Tuning a minibinder against a flavodoxin-like protein

The target is a flavodoxin-like domain-containing protein from the PVC group of bacteria, and the sequence used here may be a single domain of it. The site is a helical stretch with exposed hydrophobic side chains, bordered by basic residues and glycine-rich loops.

Target sequence: MKTLVVFYSRTGHTRSVAQRLASRLNADLEELKERADRTGVFGFLKGGRDAIQKRPAVLYPVRKNPADYDMVIIGSPIWAFTICPAVRTYLSNHASSIKRMASFCTHGGGGPSKSYTEAEKLLGKPLAATLALRDKAVKRGECDAAITAFVGTITATPA

The starting binder, with 65 residues and three helices: QYSYKYFDKQFFEQVKKEVKKEYGDLNDKEVAEVLKEKLKNEGIEDEEDVEFIKSFIEAWEKFYQ

Predicted structure:
Amino acid sequence: MKTLVVFYSRTGHTRSVAQRLASRLNADLEELKERADRTGVFGFLKGGRDAIQKRPAVLYPVRKNPADYDMVIIGSPIWAFTICPAVRTYLSNHASSIKRMASFCTHGGGGPSKSYTEAEKLLGKPLAATLALRDKAVKRGECDAAITAFVGTITATPA
Amino acid sequence: QYSYKYFDKQFFEQVKKEVKKEYGDLNDKEVAEVLKEKLKNEGIEDEEDVEFIKSFIEAWEKFYQ
């Protein structure tokens, strides 16, 4: 019913998917912002280190309260086999306020890896639905069937 | 070390893409040289960050030797 899409995006792939999901579900959007500089090759390298080491991010304040929503959809790029630090930190801070959660990820070719397991661990309950998309498929606009199926799963599952 | 476990071929290829964005196409030796020079020039104060980046460059050189 009332849905929030919360995501982090470094290069725009995750943002593109989040925006499409929000349009399809008439959902609100929350793009996570963190203080760490993830730009350039060193930003990329440190991002992977921070993700695998489960380091917290320093997030700028969020604008949406997840407790106001029936469904929260979490979107993350896959960094070093897992969710990125911004998404990990958001879940650590807000899991108790999330009624139901679905998850999507974008990846370079390695698949979702540990992202669903880690998200469920932080949430404390199963995910309602999952979606994994290759960065190239997102860039080429070749995601519609997968997005439609994911939306169908979310809207067919009652609270 | 666990940091070396995710330094696999797929990760190194992603680093090549990042390097290409900043510096254009480089061969494997040139990537290492550019990263060493970048590390010197950026004046990063966090010693843990510096040591991590050094460890990556060493892993890169070992992988592509």

All structures and binding outcomes here are computational predictions, not measurements. Each mutant is built on the working design, the best so far, and compared with it.

We begin with Q10Y/D49Y. Binder Q10 grazes target G109 and G110, while D49 forms salt bridges with target K46 and R49. Predicted affinity stays about level, and the starting binder remains the working design. Y10 lies against target G108 through G110, and Y49 rests on target K46 and R49 while hydrogen bonding to the F42 backbone. These contacts, with a new bridge from binder D46 to target R49, may offset the lost charge pairs.

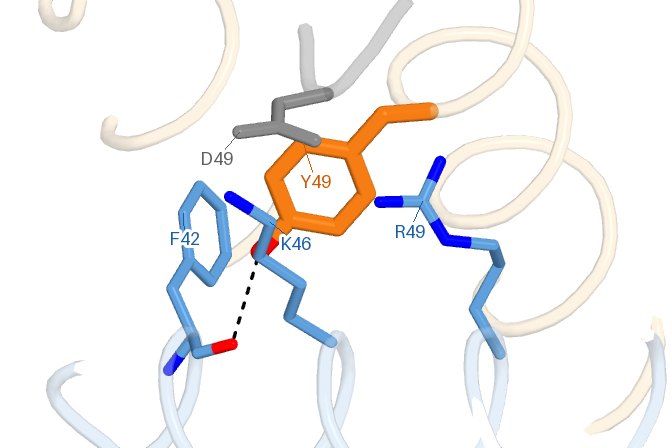
D49Y beside target F42, K46 and R49, with the old side chain gray, the new one orange and target residues blue. Here and below, any dashes link polar atoms that lie close in one sampled model; the text goes by what most predictions agree on, which may be fewer bonds.

In E42W/F52W, binder E42 starts out against target F42, and F52 against target L45, K46 and R49. The binder's modelled hold loosens. W42 keeps its partner, and W52 trades target K46 for I52 and a hydrogen bond to the L45 backbone, but binder I44 loses target F42. The larger rings may crowd the interface.

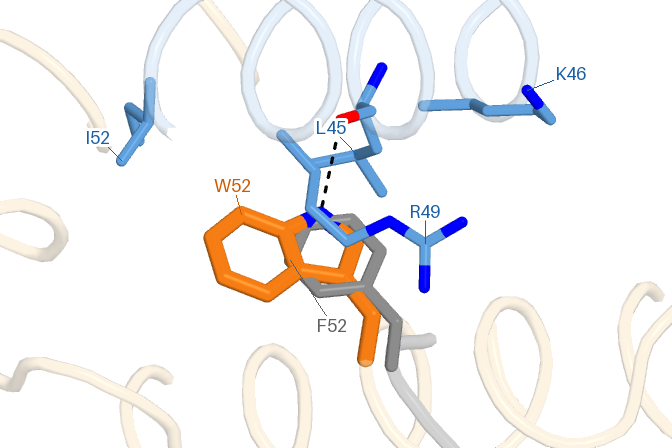
F52W with target L45, K46, R49 and I52.

Let's talk about Y2T/F52N, which replaces a binder tyrosine with no steady target contact and the ring lying across target L45, K46 and R49. It hurts predicted binding badly. T2 finds no partner either, and N52 keeps only target R49. The likelier cause is that a small polar amide cannot cover target L45 as phenylalanine does.

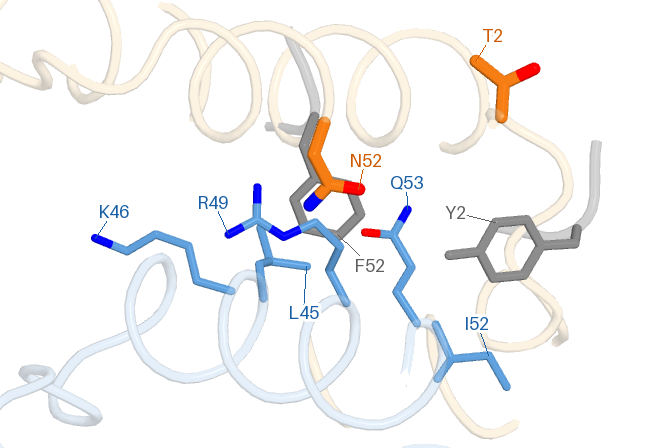
F52N and Y2T with target L45, K46, R49, I52 and Q53.

D8V/D49W removes two binder acids, one brushing target F81 and the other paired with target K46 and R49. Adding these substitutions should make binding much weaker. The model cannot place this mutant reliably, so there are no new contacts to read. Lost salt bridges are an incomplete explanation, since the mutant with tyrosine at 49 holds level. Tryptophan's bulk or the change at 8 may matter.

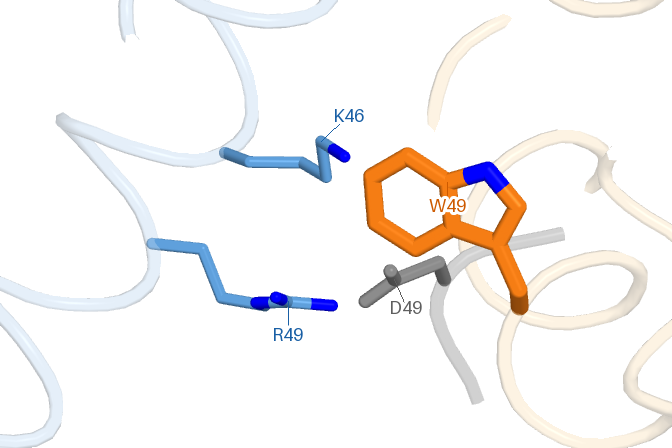
D49W laid onto the working design's pose, near target K46 and R49.

L35P/F52I/F56N changes three hydrophobic binder residues: L35 touches target V41, and F52 and F56 both touch target L45. This binder is predicted to stick far worse than the working design, and its position on the target is uncertain. Proline may disrupt the second helix, while the other substitutions remove two rings from around target L45.

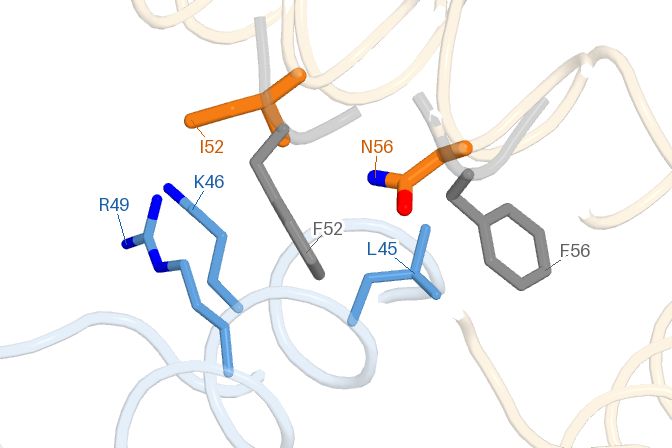
F52I and F56N laid onto the working design's pose, near target L45, K46 and R49.

Y6H/Q10V alters the lightly engaged binder Q10 along with Y6, which sits among target G48, I52, A80 and F81 and hydrogen bonds to the R49 backbone. Here's the deal with this mutant: it is expected to bind worse. H6 keeps only target I52, and V10 has no steady partner, though binder Y2 picks up target R49. Histidine is probably too short and polar to fill tyrosine's niche.

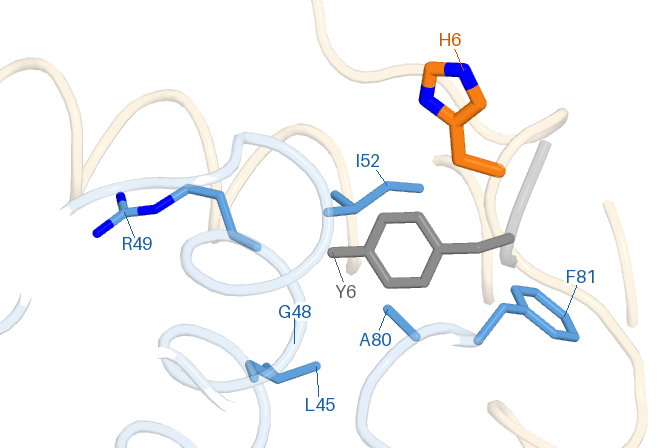
Y6H with target L45, G48, R49, I52, A80 and F81.

Y6P/L39F/F56V replaces that same tyrosine, plus binder L39 on target F42 and F56 on target L45. Computed affinity falls. F39 and V56 keep those partners, but P6 makes no steady contact and the binder shifts. Binder Y4 reaches target A80 and E48 hydrogen bonds to the target R49 backbone, while F11 and V15 leave target F44. Losing the tyrosine may again be to blame, though it is not isolated here.

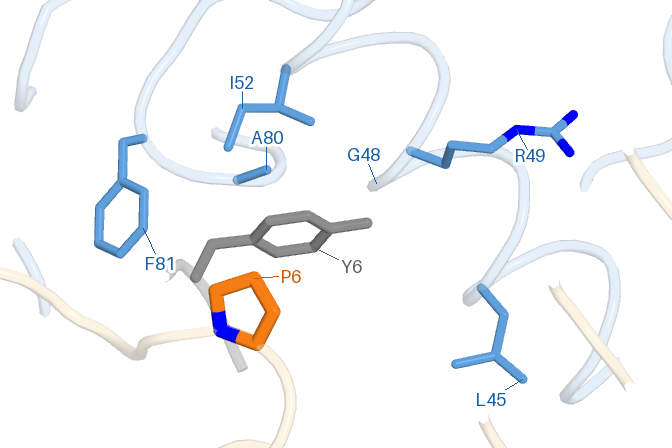
Y6P with target L45, G48, R49, I52, A80 and F81.

With Q14L/F52E, the binder swaps a glutamine touching target F44 and the ring on target L45, K46 and R49. Its predicted grip loosens sharply, and no dependable binding arrangement emerges. Glutamate might seem suited to the two basic residues, but it would also put a charge against greasy target L45, which is plausibly costly.

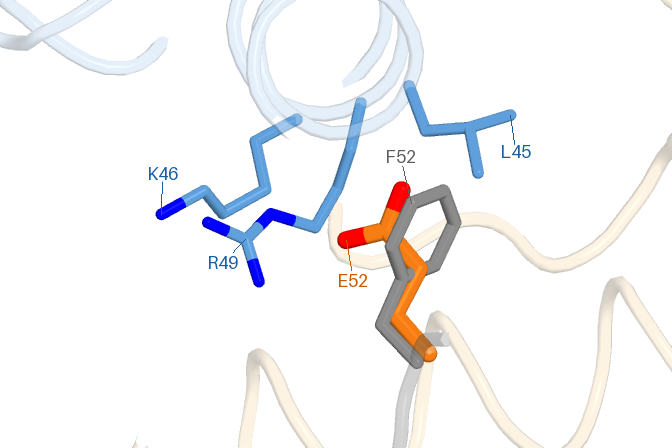
F52E laid onto the working design's pose, near target L45, K46 and R49.

Consider Q1N/Q10L/L39N. Binder Q1 has no steady contact, Q10 skims target G109 and G110, and L39 leans on target F42. The combination helps predicted binding and becomes the working design. N1 stays free, L10 just reaches target G110, and N39 still meets target F42, though binder E42 no longer does. Binder K21 also stops sitting close to target R10, which may ease repulsion between like charges. That also happens in the level Q10Y/D49Y mutant, however, so the contacts do not clearly explain the gain.

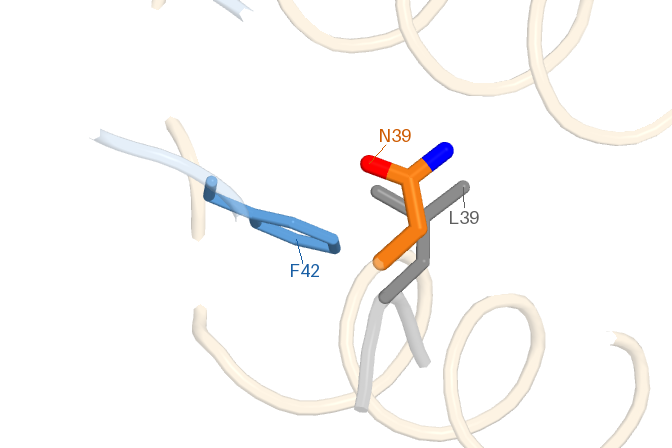
L39N beside target F42.

F11Y/V15A edits the first helix, where binder F11 touches target F44 and L45, and V15 touches target F44. These substitutions should make binding tighter, and both are carried into the working design. Y11 and A15 keep the same partners, and binder V19 now reaches target V41. The smaller alanine may let the helix settle closer, though the two effects cannot be separated.

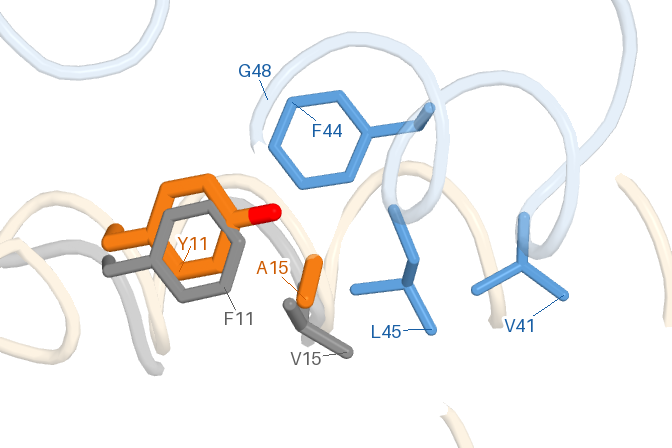
F11Y and V15A with target V41, F44, L45 and G48.

Q14K/E18F moves along that helix. Binder Q14 rests on target F44, and E18 lies against target V41 and F44 while forming a salt bridge with target R10. This binder is modelled to stick much worse than the working design. Neither new residue finds a steady partner, the binder shifts, and its Y6 loses target G48 and the backbone hydrogen bond. Removing an acid and adding a lysine probably suits this basic surface poorly.

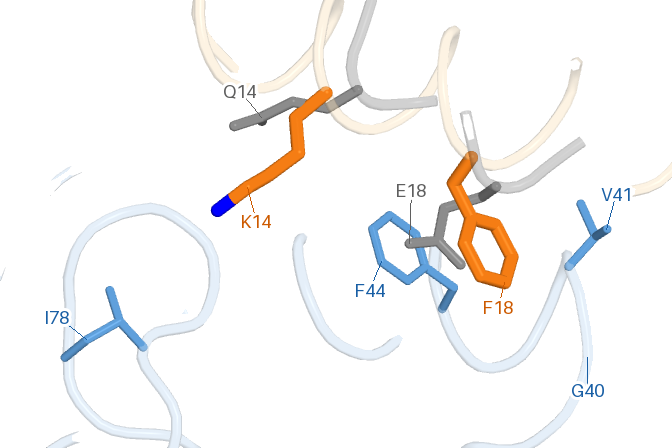
E18F and Q14K near target G40, V41, F44 and I78, with the old binder laid onto the new pose.

In the working design, binder Y2 now touches target I52, and N39 touches target F42. The story with Y2K/N39H is that it is predicted to bind far worse. K2 has no steady contact, H39 stays on target F42, and a few contacts appear elsewhere, including a hydrogen bond from binder Y11 to the target L45 backbone. Lysine may be unwelcome near a basic site, but the contacts hardly account for so large a drop.

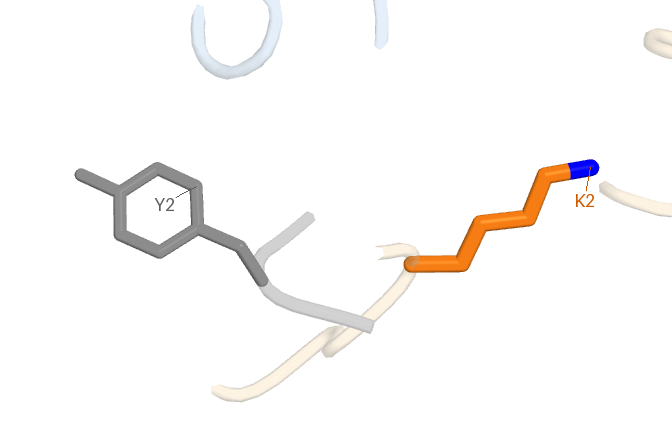
Y2K, with the old binder laid onto the new pose and no target residue close enough to draw.

S3P/Q14K/E18F revisits binder Q14 on target F44 and E18 on target R10, V41 and F44, and also changes S3, which brushes target I52 and Q53. Predicted affinity falls steeply. P3 has no steady partner, K14 grazes target I78, A80 and F81, and F18 does lie on target V41 and F44. Still, the binder shifts and its Y6 again loses the hydrogen bond. Hydrophobic contact at 18 apparently cannot make up for the rest, including the missing salt bridge.

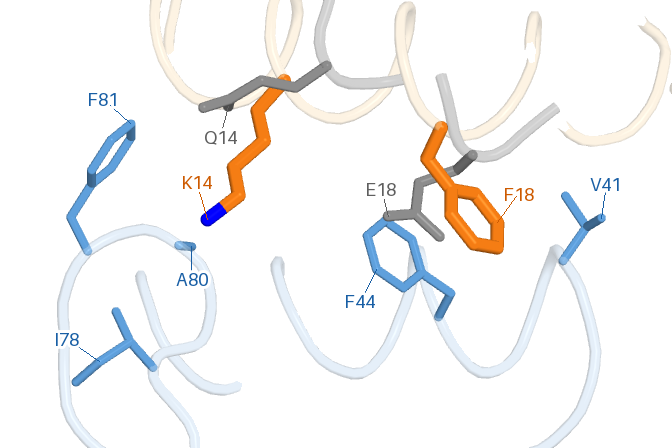
E18F and Q14K near target V41, F44, I78, A80 and F81, with the old binder laid onto the new pose.

D8E/L10M/D49Q changes binder D8 at the edge of target F81, L10, now settled on target G108 and G109, and D49 between target K46 and R49. The computed hold becomes much looser, with no trustworthy placement on the target. Glutamine offers neither aspartate's charge nor tyrosine's ring, which may contribute, though both steep drops involving position 49 also alter D8.

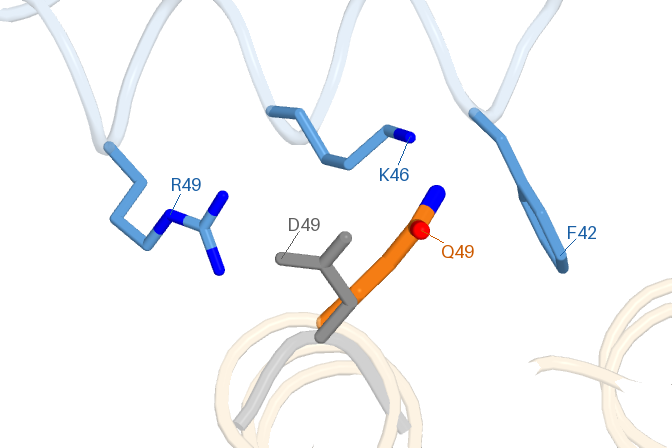
D49Q laid onto the working design's pose, near target F42, K46 and R49.

Now take S3G/E18W/E48K. Binder S3 lightly touches target I52 and Q53, while E18 and E48 form salt bridges with target R10 and R55, respectively. The set greatly harms predicted binding, and the model cannot settle where the binder sits. Both bridging acids are gone, and the new lysine would probably repel target R55.

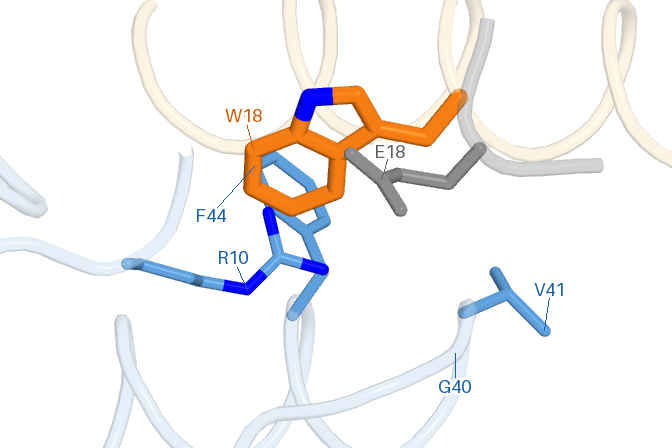
E18W laid onto the working design's pose, near target R10, G40, V41 and F44.

Q14M/N39L/F56V replaces binder residues touching target F44, F42 and L45, in that order. Adding it should make binding far weaker. M14 spreads across target F44, L45 and G48, and L39 keeps target F42, but V56 loses its contact. Binder F7 and L10 find new partners, while Y2 leaves target I52 and Y6 loses target G48 and its hydrogen bond. The new contacts seem to come at the expense of more useful ones.

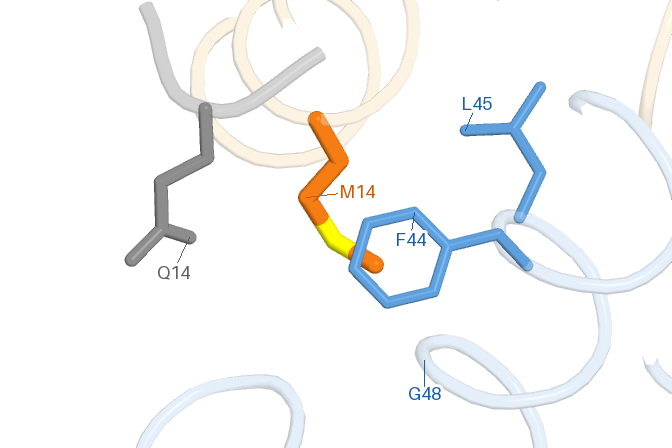
Q14M near target F44, L45 and G48, with the old binder laid onto the new pose.

Y2I/Y11I/A15F changes binder Y2 on target I52, Y11 on target F44 and L45, and A15 on target F44. The binder bearing it is expected to stick far worse than the working design. I2 moves to target Q53, I11 only skims target F44, and F15 covers target V41, F44 and L45. Binder E22 and Y23 gain packing against target V41, but E18 and V19 lose it, and Y6 leaves target F81. A large ring at 15 may prop the helix away.

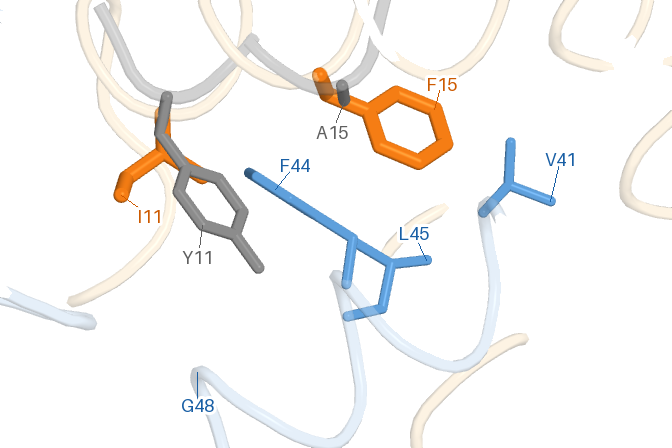
A15F and Y11I with target V41, F44, L45 and G48.

A15I/E22D/L35A involves binder A15 on target F44, E22, which hydrogen bonds to the target V41 backbone, and L35, which lies against that valine. The upshot for this mutant is much poorer predicted binding, with its placement left in doubt. Isoleucine may crowd target F44, while the shorter aspartate and alanine may fall short of target V41.

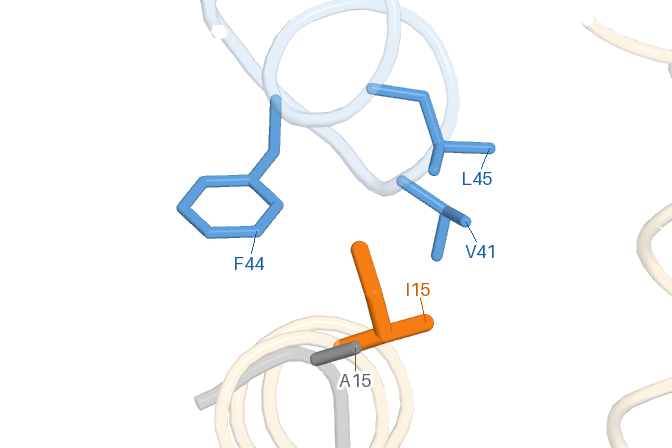
A15I with target V41, F44 and L45.

The best design overall combines Q1N/Q10L/L39N with F11Y/V15A. It is predicted to bind far better than the starting binder, and its interface is modelled with confidence.

Final sequence: NYSYKYFDKLYFEQAKKEVKKEYGDLNDKEVAEVLKEKNKNEGIEDEEDVEFIKSFIEAWEKFYQ

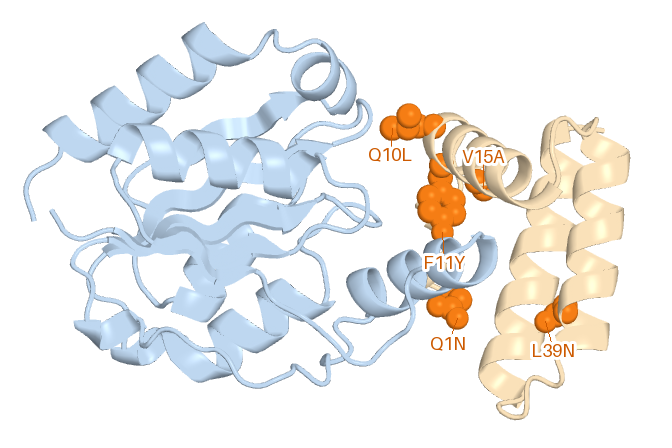
The whole final complex, with the target pale blue, the binder pale orange and side chains that differ from the start as orange spheres.

What the predictions favor is close cover for target V41, F42, F44 and L45. On the binder, that means aromatic rings at 11, 52 and 56, with phenylalanine preferred at 52, a small residue at 15, and V19 and L35 against target V41. Target F42 is met by binder K38, N39, I44 and I53, so not every neighbor need be hydrophobic. Tyrosine at 6 fills the niche by target G48, I52, A80 and F81 and bonds to the backbone, with Y2 and L10 extending the contact.

Around that core, the predictions favor acids at binder 18, 48 and 49 facing target R10, R55, K46 and R49, although tyrosine at 49 is tolerated in one combination. They also keep Q14 on target F44 and E22 on the target V41 backbone. They argue against new lysines near this basic site, polar residues at 52, bulk at 15 and replacing Y6. Since every mutant changes several positions, these preferences are inferences from combinations.